User: My target is the bacterial thiamine biosynthesis protein ThiS: MDEGAAKKHSSKVEDFRIKVLLQPEGRTVEIEGVRDVQGLLRKLGLRGGDVMVIDVGSSSLLTPDEGLFDGQEVEVRRVISGG

My starting design is a 94-residue minibinder: LPRYFKYLVQSVKDLIELVKDSKSSKAILAHEFAKGFLKYLQGRKEPPPNMDVEYFQLVVRNILAGAKPSKPKTRLLNSFRELEREFAIYRAAQ

This is the structural model for those sequences.
């Protein structure tokens, strides 16, 4: 294994770059090194029960166990809850 | 409180009934959201921000698209239809 492999080959499709719109704040952030919604929320310091995650392209509600794809755009909205 | 509000509260209750026993991940998320949202709505003396109502509508549409025919689904479809009608009237009047 040589020193050039890590820079020349991005063969790990499992580690993605995700564009995240945080609501209601209106802030956009980019998160890397995630494969699914649960991983995304961990990176953001958010609990699954406190937010809803929406795929922007399809307006589909995503669950924590759902996978993401590289370059995916999602909305993460804080929801009002009692807990 | 505006006329749509009673249908909003009823739709939240109907969503809870539809998803309360489901084991699907999406239904579980919707259930937790709906319980908290109901508590939020029941404490209000003024209408919630329009964005909160619009977000609820998106959640309902996502759940209904995947829900099998059932009495709870029919109940939610009915209350949600009234909510959509009355909320649109409310927005047009603002």
């Amino acid at each position: 294994m040589d020193e050039g492999a890590a820079k020349k080959h991005s063969s790990k499709v499992e580690d993605f770059r995700i564009k995240v719109l945080l609501q209601p704040e209106g802030r956009t952030v980019e998160i890397e090194g995630v494969r699914d919604v649960q991983g995304l929320l961990r990176k953001l310091g958010l609990r699954g029960g406190d937010v809803m995650v929406i795929d922007v392209g399809s307006s589909s509600l995503l669950t924590p166990d759902e996978g993401l794809f590289d370059g995916q755009e999602v909305e993460v909205r804080r929801v009002i809850s009692g807990g | 409180l505006p006329r749509y509000f009673k249908y909003l509260v009823q739709s939240v209750k109907d969503l809870i009934e539809l998803v309360k026993d489901s084991k699907s991940s999406k239904a579980i998320l919707a259930h937790e959201f709906a319980k908290g949202f109901l508590k939020y709505l029941q404490g209000r003396k003024e209408p919630p921000p329009n964005m909160d109502v619009e977000y609820f509508q998106l959640v309902v549409r996502n759940i209904l698209a995947g829900a099998k025919p059932s009495k709870p689904k029919t109940r939610l479809l009915n209350s949600f239809r009234e909510l959509e009608r009355e909320f649109a009237i409310y927005r047009a009047a603002q």

How does it sit on the target?

Reply: The structures, and every verdict on whether a swap strengthens, weakens or preserves binding, are computed rather than measured.

On the binder's helix 2, Ser25 and Leu29 rest against target Thr63, with Leu29 also reaching Pro64. Binder Lys26 lies against target Leu61 and hydrogen-bonds to its backbone, while Phe33 covers target Met52 and Val79.

On helix 3, Met51 touches target Arg77, and Asp52 forms a salt bridge with it. Binder Tyr55 spans target Met52, Ile54, Arg77 and Val79, and Leu58 meets target Ile54. Binder Asn62 sits against target Ser60 and Leu61, hydrogen-bonding to that strand's backbone at Ser59 and Leu61.

User: Binder Phe37, on helix 2, has no lasting target contact. Is F37R affinity-enhancing, affinity-reducing or neutral?

Reply: Neutral, by prediction. Arg37 only grazes target Ile80, so the position seems peripheral enough to take either a ring or a charge. The start remains the incumbent, the best design so far, on which the next swap is made.

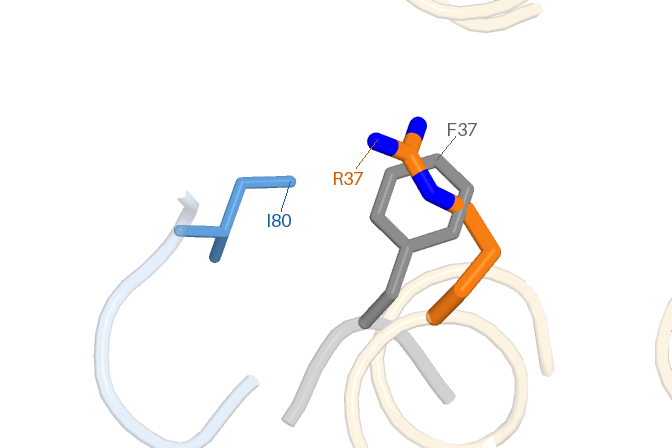
F37R near target Ile80, with the old side chain gray, the new one orange and target residues blue. In every panel, a dashed line is a polar contact in that particular model; the text goes by what most predictions agree on, which may be fewer bonds.

User: Binder Glu32, on helix 2, also lacks a stable partner. Does E32N enhance binding?

Reply: Yes, it enhances predicted binding and joins the incumbent. Asn32 has no stable partner either, though binder Val59 now meets target Met52. Removing a negative charge may help, but the contacts offer no clear explanation.

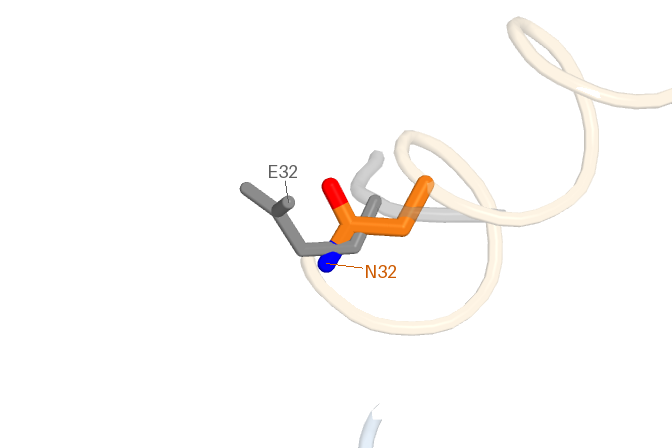
E32N, with no target residue close enough to draw.

User: Binder Ser25 touches target Thr63, and binder Met51 touches target Arg77. Does S25P+M51D favour or disfavour binding?

Reply: It favours binding in the model, and both swaps carry forward. Pro25 stays against Thr63, Asp51 only brushes Arg77, and the binder's Val59 contact disappears. Proline may stiffen its end of helix 2, and aspartate may suit the positive arginine, but neither can be credited separately.

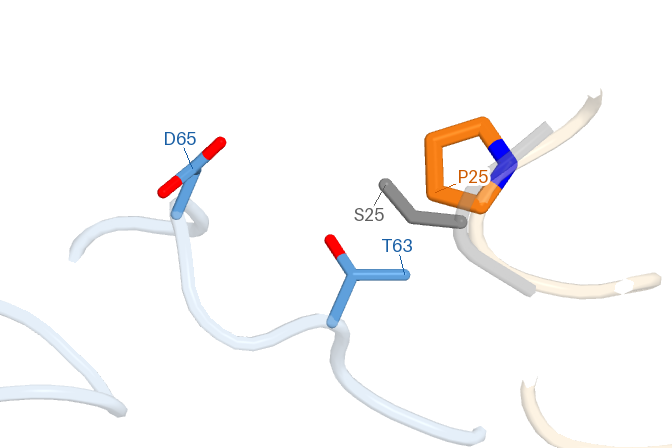
S25P beside target Thr63 and Asp65.

User: Binder Tyr55 now lies across target Met52, Ile54 and Arg77. Does Y55D hurt binding?

Reply: Yes, it hurts predicted binding badly. Asp55 keeps Met52 and forms a salt bridge with Arg77, but loses Ile54. Binder Lys26 also leaves target Leu61, and binder Phe33 leaves target Met52. The salt bridge probably cannot repay the cost of putting a charge on this largely hydrophobic patch.

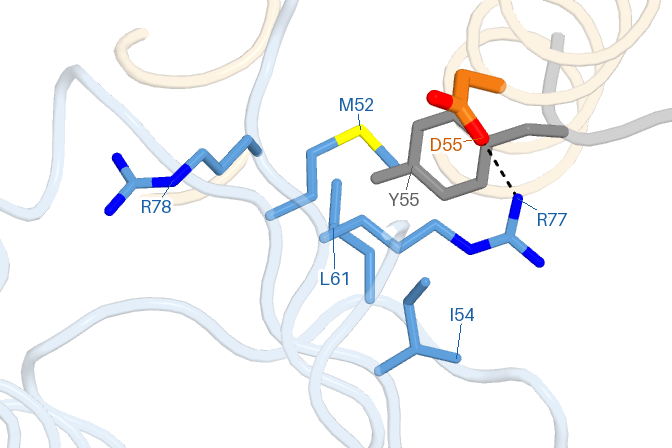
Y55D among target Met52, Ile54, Leu61, Arg77 and Arg78.

User: In the incumbent, binder Asp52 only skims target Arg77. Can I order D52S without worrying about losing binding?

Reply: No, binding is expected to drop sharply. Ser52 makes just a glancing contact with target Ile80. Charges attract without close packing, so the aspartate may matter to Arg77 more than its faint contact suggests.

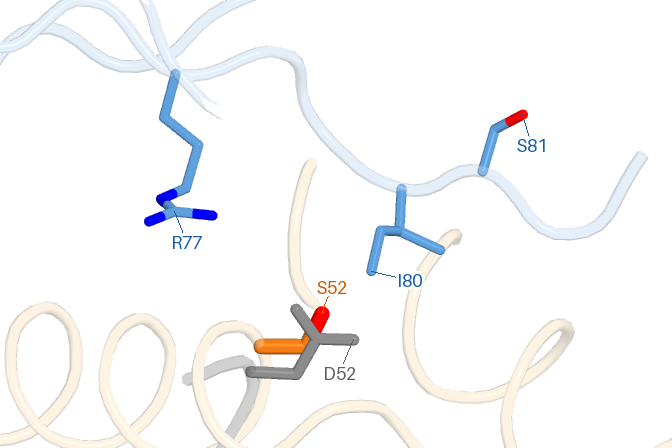
D52S near target Arg77, Ile80 and Ser81.

User: Binder Leu29 rests on target Thr63. How would you classify L29F?

Reply: As strongly affinity-reducing in the predictions. The design has no reliable placement on the target, so its contacts cannot be read. A rigid ring may be too bulky for the space leucine fills.

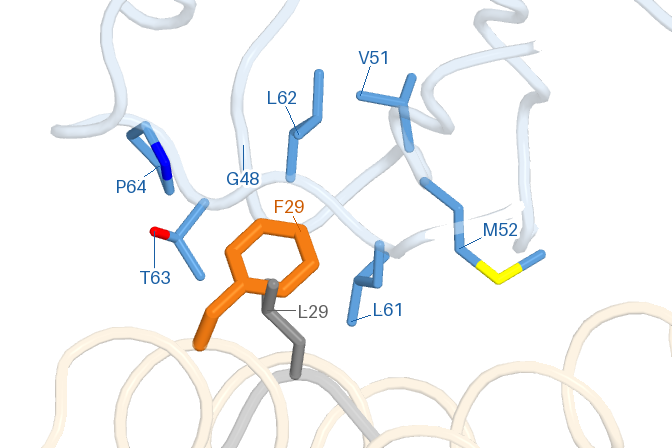
L29F with target Gly48, Val51, Met52, Leu61, Leu62, Thr63 and Pro64.

User: Binder Asp51 lightly touches target Arg77. Does D51F enhance binding?

Reply: No, it greatly reduces computed binding, and the docking becomes uncertain. Losing a negative charge near Arg77 may contribute, but the start docks with an uncharged methionine here, so the ring's shape is also suspect.

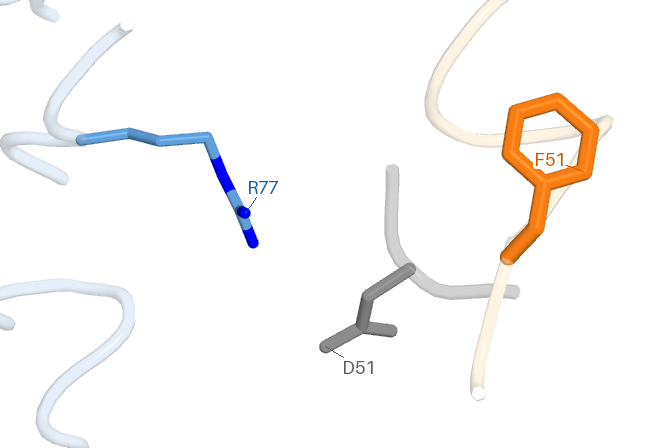
D51F laid onto the earlier design's pose, near target Arg77.

User: Binder Lys26 leans on target Leu61, and binder Leu29 on target Thr63. Comment on whether K26N+L29F favours binding.

Reply: It heavily disfavours predicted binding, and no trustworthy complex emerges. L29F alone already does that, so all this shows about Asn26 is that it provides no rescue.

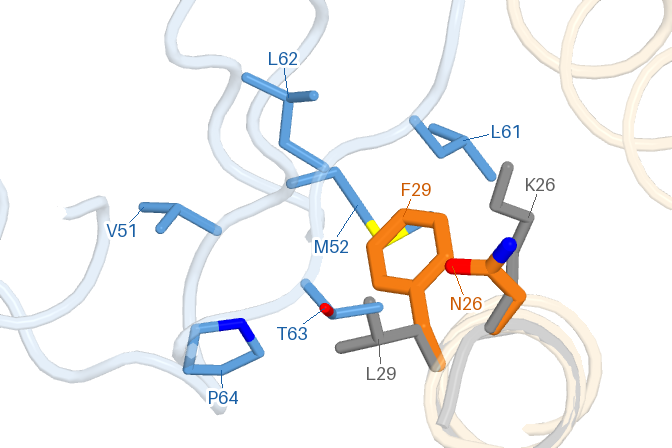
K26N+L29F laid onto the earlier design's pose, with target Val51, Met52, Leu61, Leu62, Thr63 and Pro64.

User: What about replacing only that lysine against target Leu61? Does K26F hurt?

Reply: Yes, modelled binding suffers severely, again without a dependable pose. Lysine's slim, flexible chain can lie along a leucine while its charged tip stays in water, which a phenyl ring probably cannot imitate.

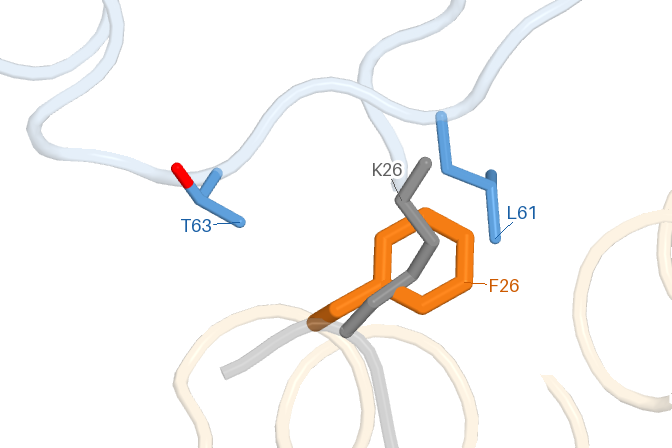
K26F beside target Leu61 and Thr63.

User: Binder Phe33 covers target Met52 and Val79. Can I order F33Y without losing binding?

Reply: Yes, binding is predicted to improve, and this design becomes the incumbent. Tyr33 keeps both partners. Binder Asn32 now nestles against target Ser81, hydrogen-bonding to it and to the backbone of Gly82. The added hydroxyl may act indirectly, helping that target loop settle against helix 2.

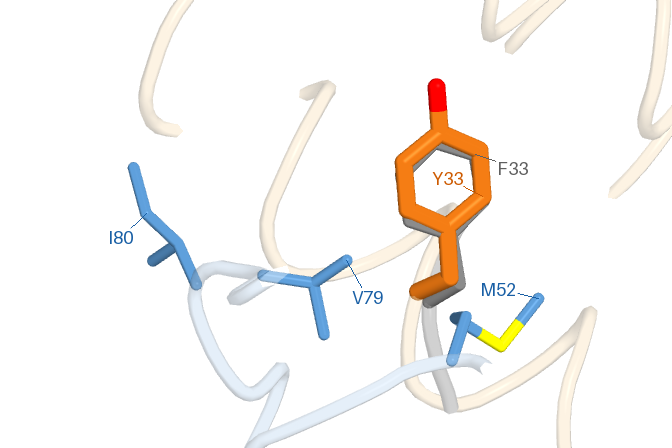
F33Y with target Met52, Val79 and Ile80.

User: Binder Gly36, on helix 2, grazes target Ile80, Ser81 and Gly82. Classify G36I.

Reply: Affinity-reducing, by a large computed margin. Ile36 presses on target Val79 and Ile80, and binder Asp52 gains hydrogen bonds to target Ser81, but binder Asn32 loses its hold on Ser81 and its backbone pairing with Gly82. The branched side chain likely displaces a loop that glycine leaves room for.

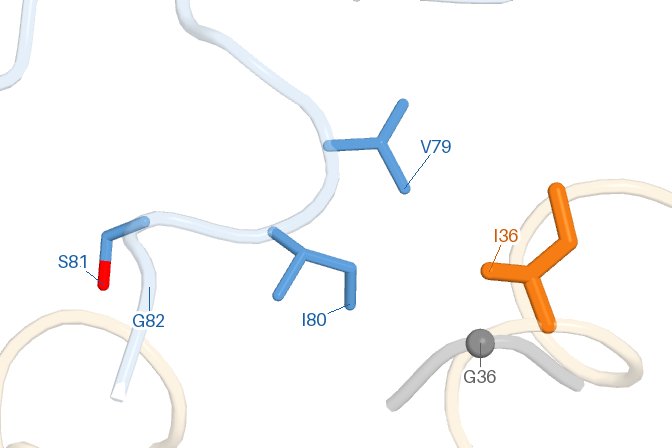
G36I beside target Val79, Ile80, Ser81 and Gly82.

User: Binder Leu29 now meets target Met52 and Thr63, while binder Leu58 brushes target Ile54, Ser59 and Leu61. Does L29Y+L58S enhance binding?

Reply: No, predicted binding falls steeply, with no credible bound arrangement. That fits a dislike of rings at binder position 29, but Ser58 also removes hydrophobic surface, and the effects cannot be separated.

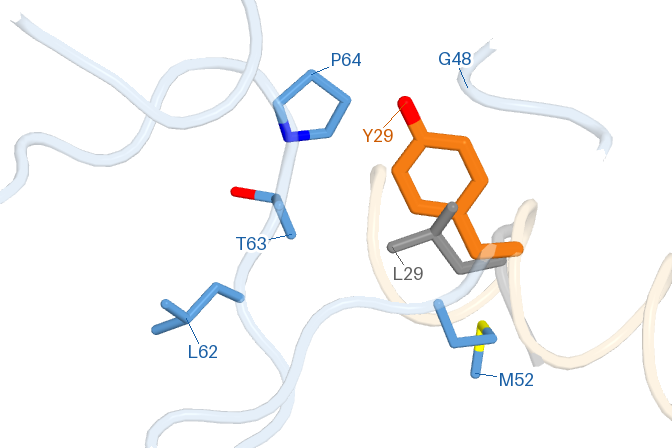
L29Y laid onto the earlier design's pose, with target Gly48, Met52, Leu62, Thr63 and Pro64.

User: Binder Asn32 hydrogen-bonds to target Ser81 and the backbones of Gly49 and Gly82. Does N32E favour or disfavour binding?

Reply: It strongly disfavours binding in the model. The restored glutamate finds no lasting partner, although binder Asp52 picks up target Ile80. Glutamate is longer and charged, and its side chain cannot donate hydrogen bonds as an amide does, which probably makes it a poor match for these loops.

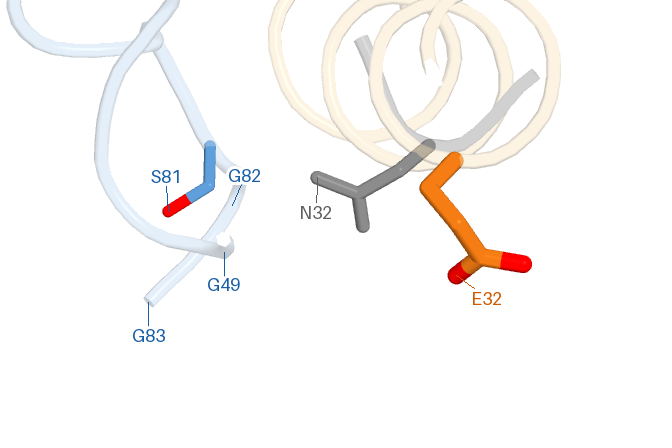
N32E near target Gly49, Ser81, Gly82 and Gly83.

User: Binder Asn62 lies against target Ser60 and Leu61 and bonds to the backbone of Ser59 and Leu61. Does N62K hurt?

Reply: Yes, it is predicted to hurt a great deal, and the binder cannot be placed with confidence. Asparagine's short amide both donates and accepts hydrogen bonds, which suits an exposed strand backbone. Lysine only donates and likely overshoots.

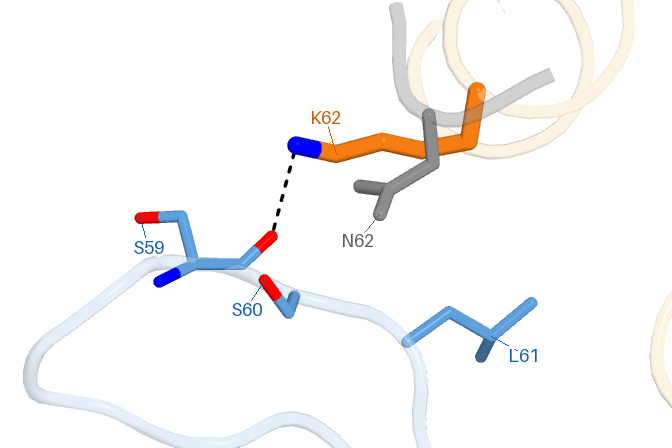
N62K beside target Ser59, Ser60 and Leu61.

User: Back at binder Asn32, with its bonds to target Gly49, Ser81 and Gly82, can I safely order N32S?

Reply: No, binding is expected to drop, though less than with glutamate. Ser32 keeps a hydrogen bond to Ser81 and the backbone pairing with Gly82, but loses the Gly49 bond and the close fit against Ser81. It seems too short to do asparagine's whole job.

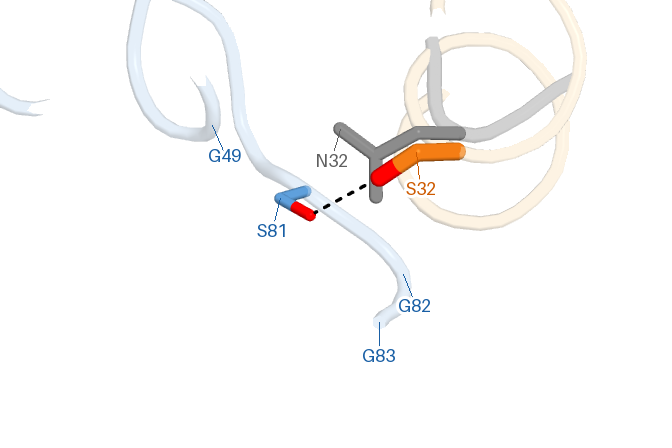
N32S near target Gly49, Ser81, Gly82 and Gly83.

User: On the binder's helix 2, Lys35 rests on target Gly82 and Lys39 just reaches it. Classify K35Y+K39L.

Reply: Affinity-reducing, as modelled. Leu39 settles on Gly82, but Tyr35 has no consistent contact, and binder Asn32 loses target Ser81 and its backbone pairing with Gly82. Disturbing that loop may be the cost, and either swap could be responsible.

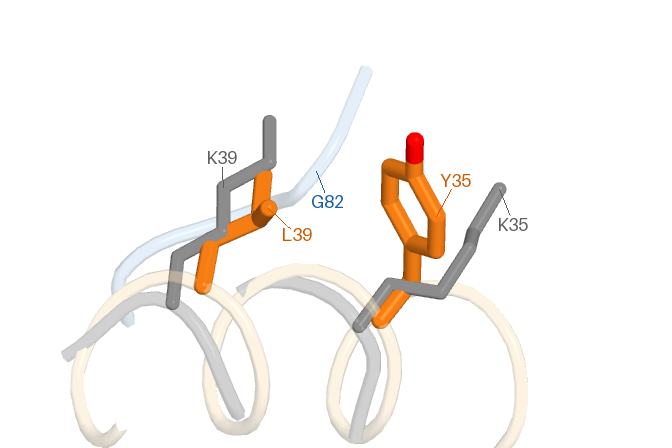
K35Y+K39L near target Gly82.

User: Binder Gly36 skims target Ile80, Ser81 and Gly82, and Tyr40, further along helix 2, leans on Ile80. Does G36Y+Y40L enhance binding?

Reply: No, computed binding is far weaker. Tyr36 covers target Val79, Ile80 and Ser81 and bonds to the Ser81 backbone, while Leu40 falls out of contact. Binder Asn32 loses the same contacts as with G36I. Crowding is again plausible, though removing Tyr40 may share the blame.

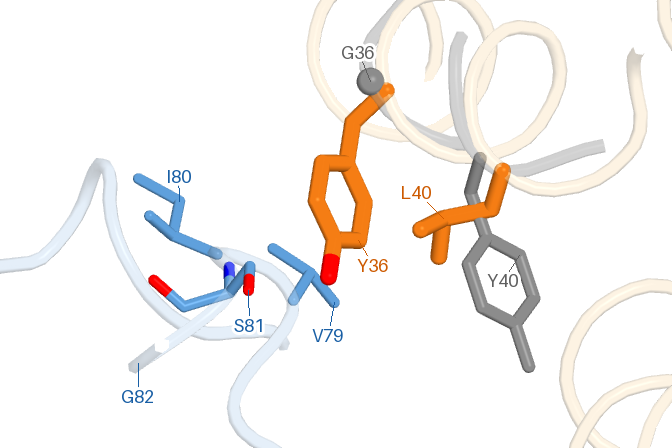
G36Y+Y40L with target Val79, Ile80, Ser81 and Gly82.

User: Binder Tyr55 still spans target Met52, Ile54 and Arg77. Comment on whether Y55L favours or disfavours binding.

Reply: It favours predicted binding and enters the incumbent. Leu55 retains only Arg77, binder Leu29 loses target Met52, and binder Asn32 loses target Ser81, so the contacts do not explain the gain. Perhaps leucine fits more easily than tyrosine while keeping the hydrophobic character that aspartate lacks.

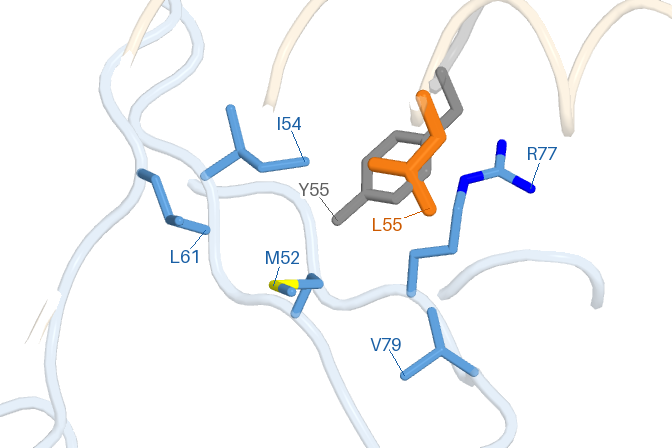
Y55L among target Met52, Ile54, Leu61, Arg77 and Val79.

User: Binder Gly36 still grazes target Ile80, Ser81 and Gly82. Can I order G36N without losing binding?

Reply: Yes, predicted binding holds steady, and the incumbent stays. Asn36 has no stable contact, and the pose shifts: binder Leu29 trades target Thr63 for Met52, and binder Asp52 hydrogen-bonds to target Ser81. The complex can apparently adjust to a modest polar side chain here more readily than to isoleucine.

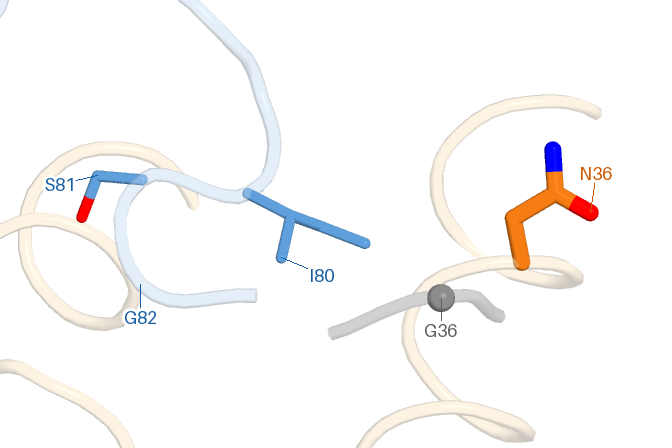
G36N near target Ile80, Ser81 and Gly82.

User: Which design is best overall?

Reply: The one carrying S25P+E32N+F33Y+M51D+Y55L, which ranks far above the start in predicted binding and has a confidently modelled interface.

Its sequence is: LPRYFKYLVQSVKDLIELVKDSKSPKAILAHNYAKGFLKYLQGRKEPPPNDDVELFQLVVRNILAGAKPSKPKTRLLNSFRELEREFAIYRAAQ

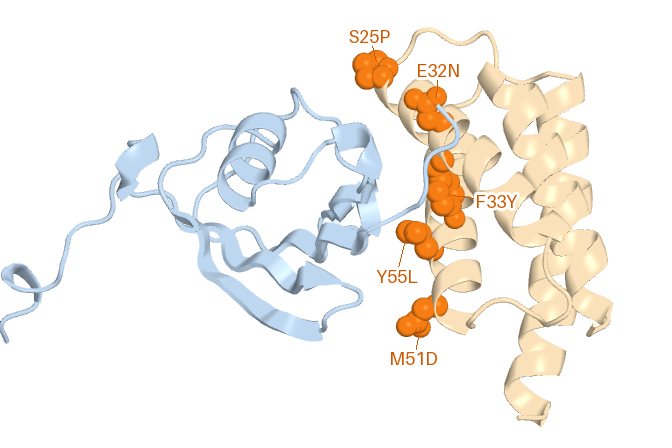
The whole final complex, with the target pale blue, the binder pale orange and side chains that differ from the start as orange spheres.

User: What does this target want from a binder?

Reply: Along the target's stretch from Ser59 to Thr63, the predictions favour a backbone-bonding asparagine at binder position 62, a flexible lysine at 26 and a leucine at 29. Over target Met52 and Val79 they favour an aromatic at binder position 33, with tyrosine ahead of phenylalanine. Binder Leu58 covers target Ile54, though it is never changed alone.

Near target Arg77, they favour a hydrophobic residue at binder position 55, leucine ahead of tyrosine, and aspartate at 52. Binder Asp51 and Pro25 are supported as a pair. Beside the target loop from Ile80 to Gly82, they favour asparagine at binder position 32 and glycine at 36, where asparagine is also tolerated.

On the binder, the predictions argue against rings at 26, 29 and 51, acids at 32 and 55, serine at 32 or 52, lysine at 62 and bulky hydrophobic groups at 36. Added contacts alone are a poor guide here, since a design can gain a salt bridge or new packing and still lose predicted binding.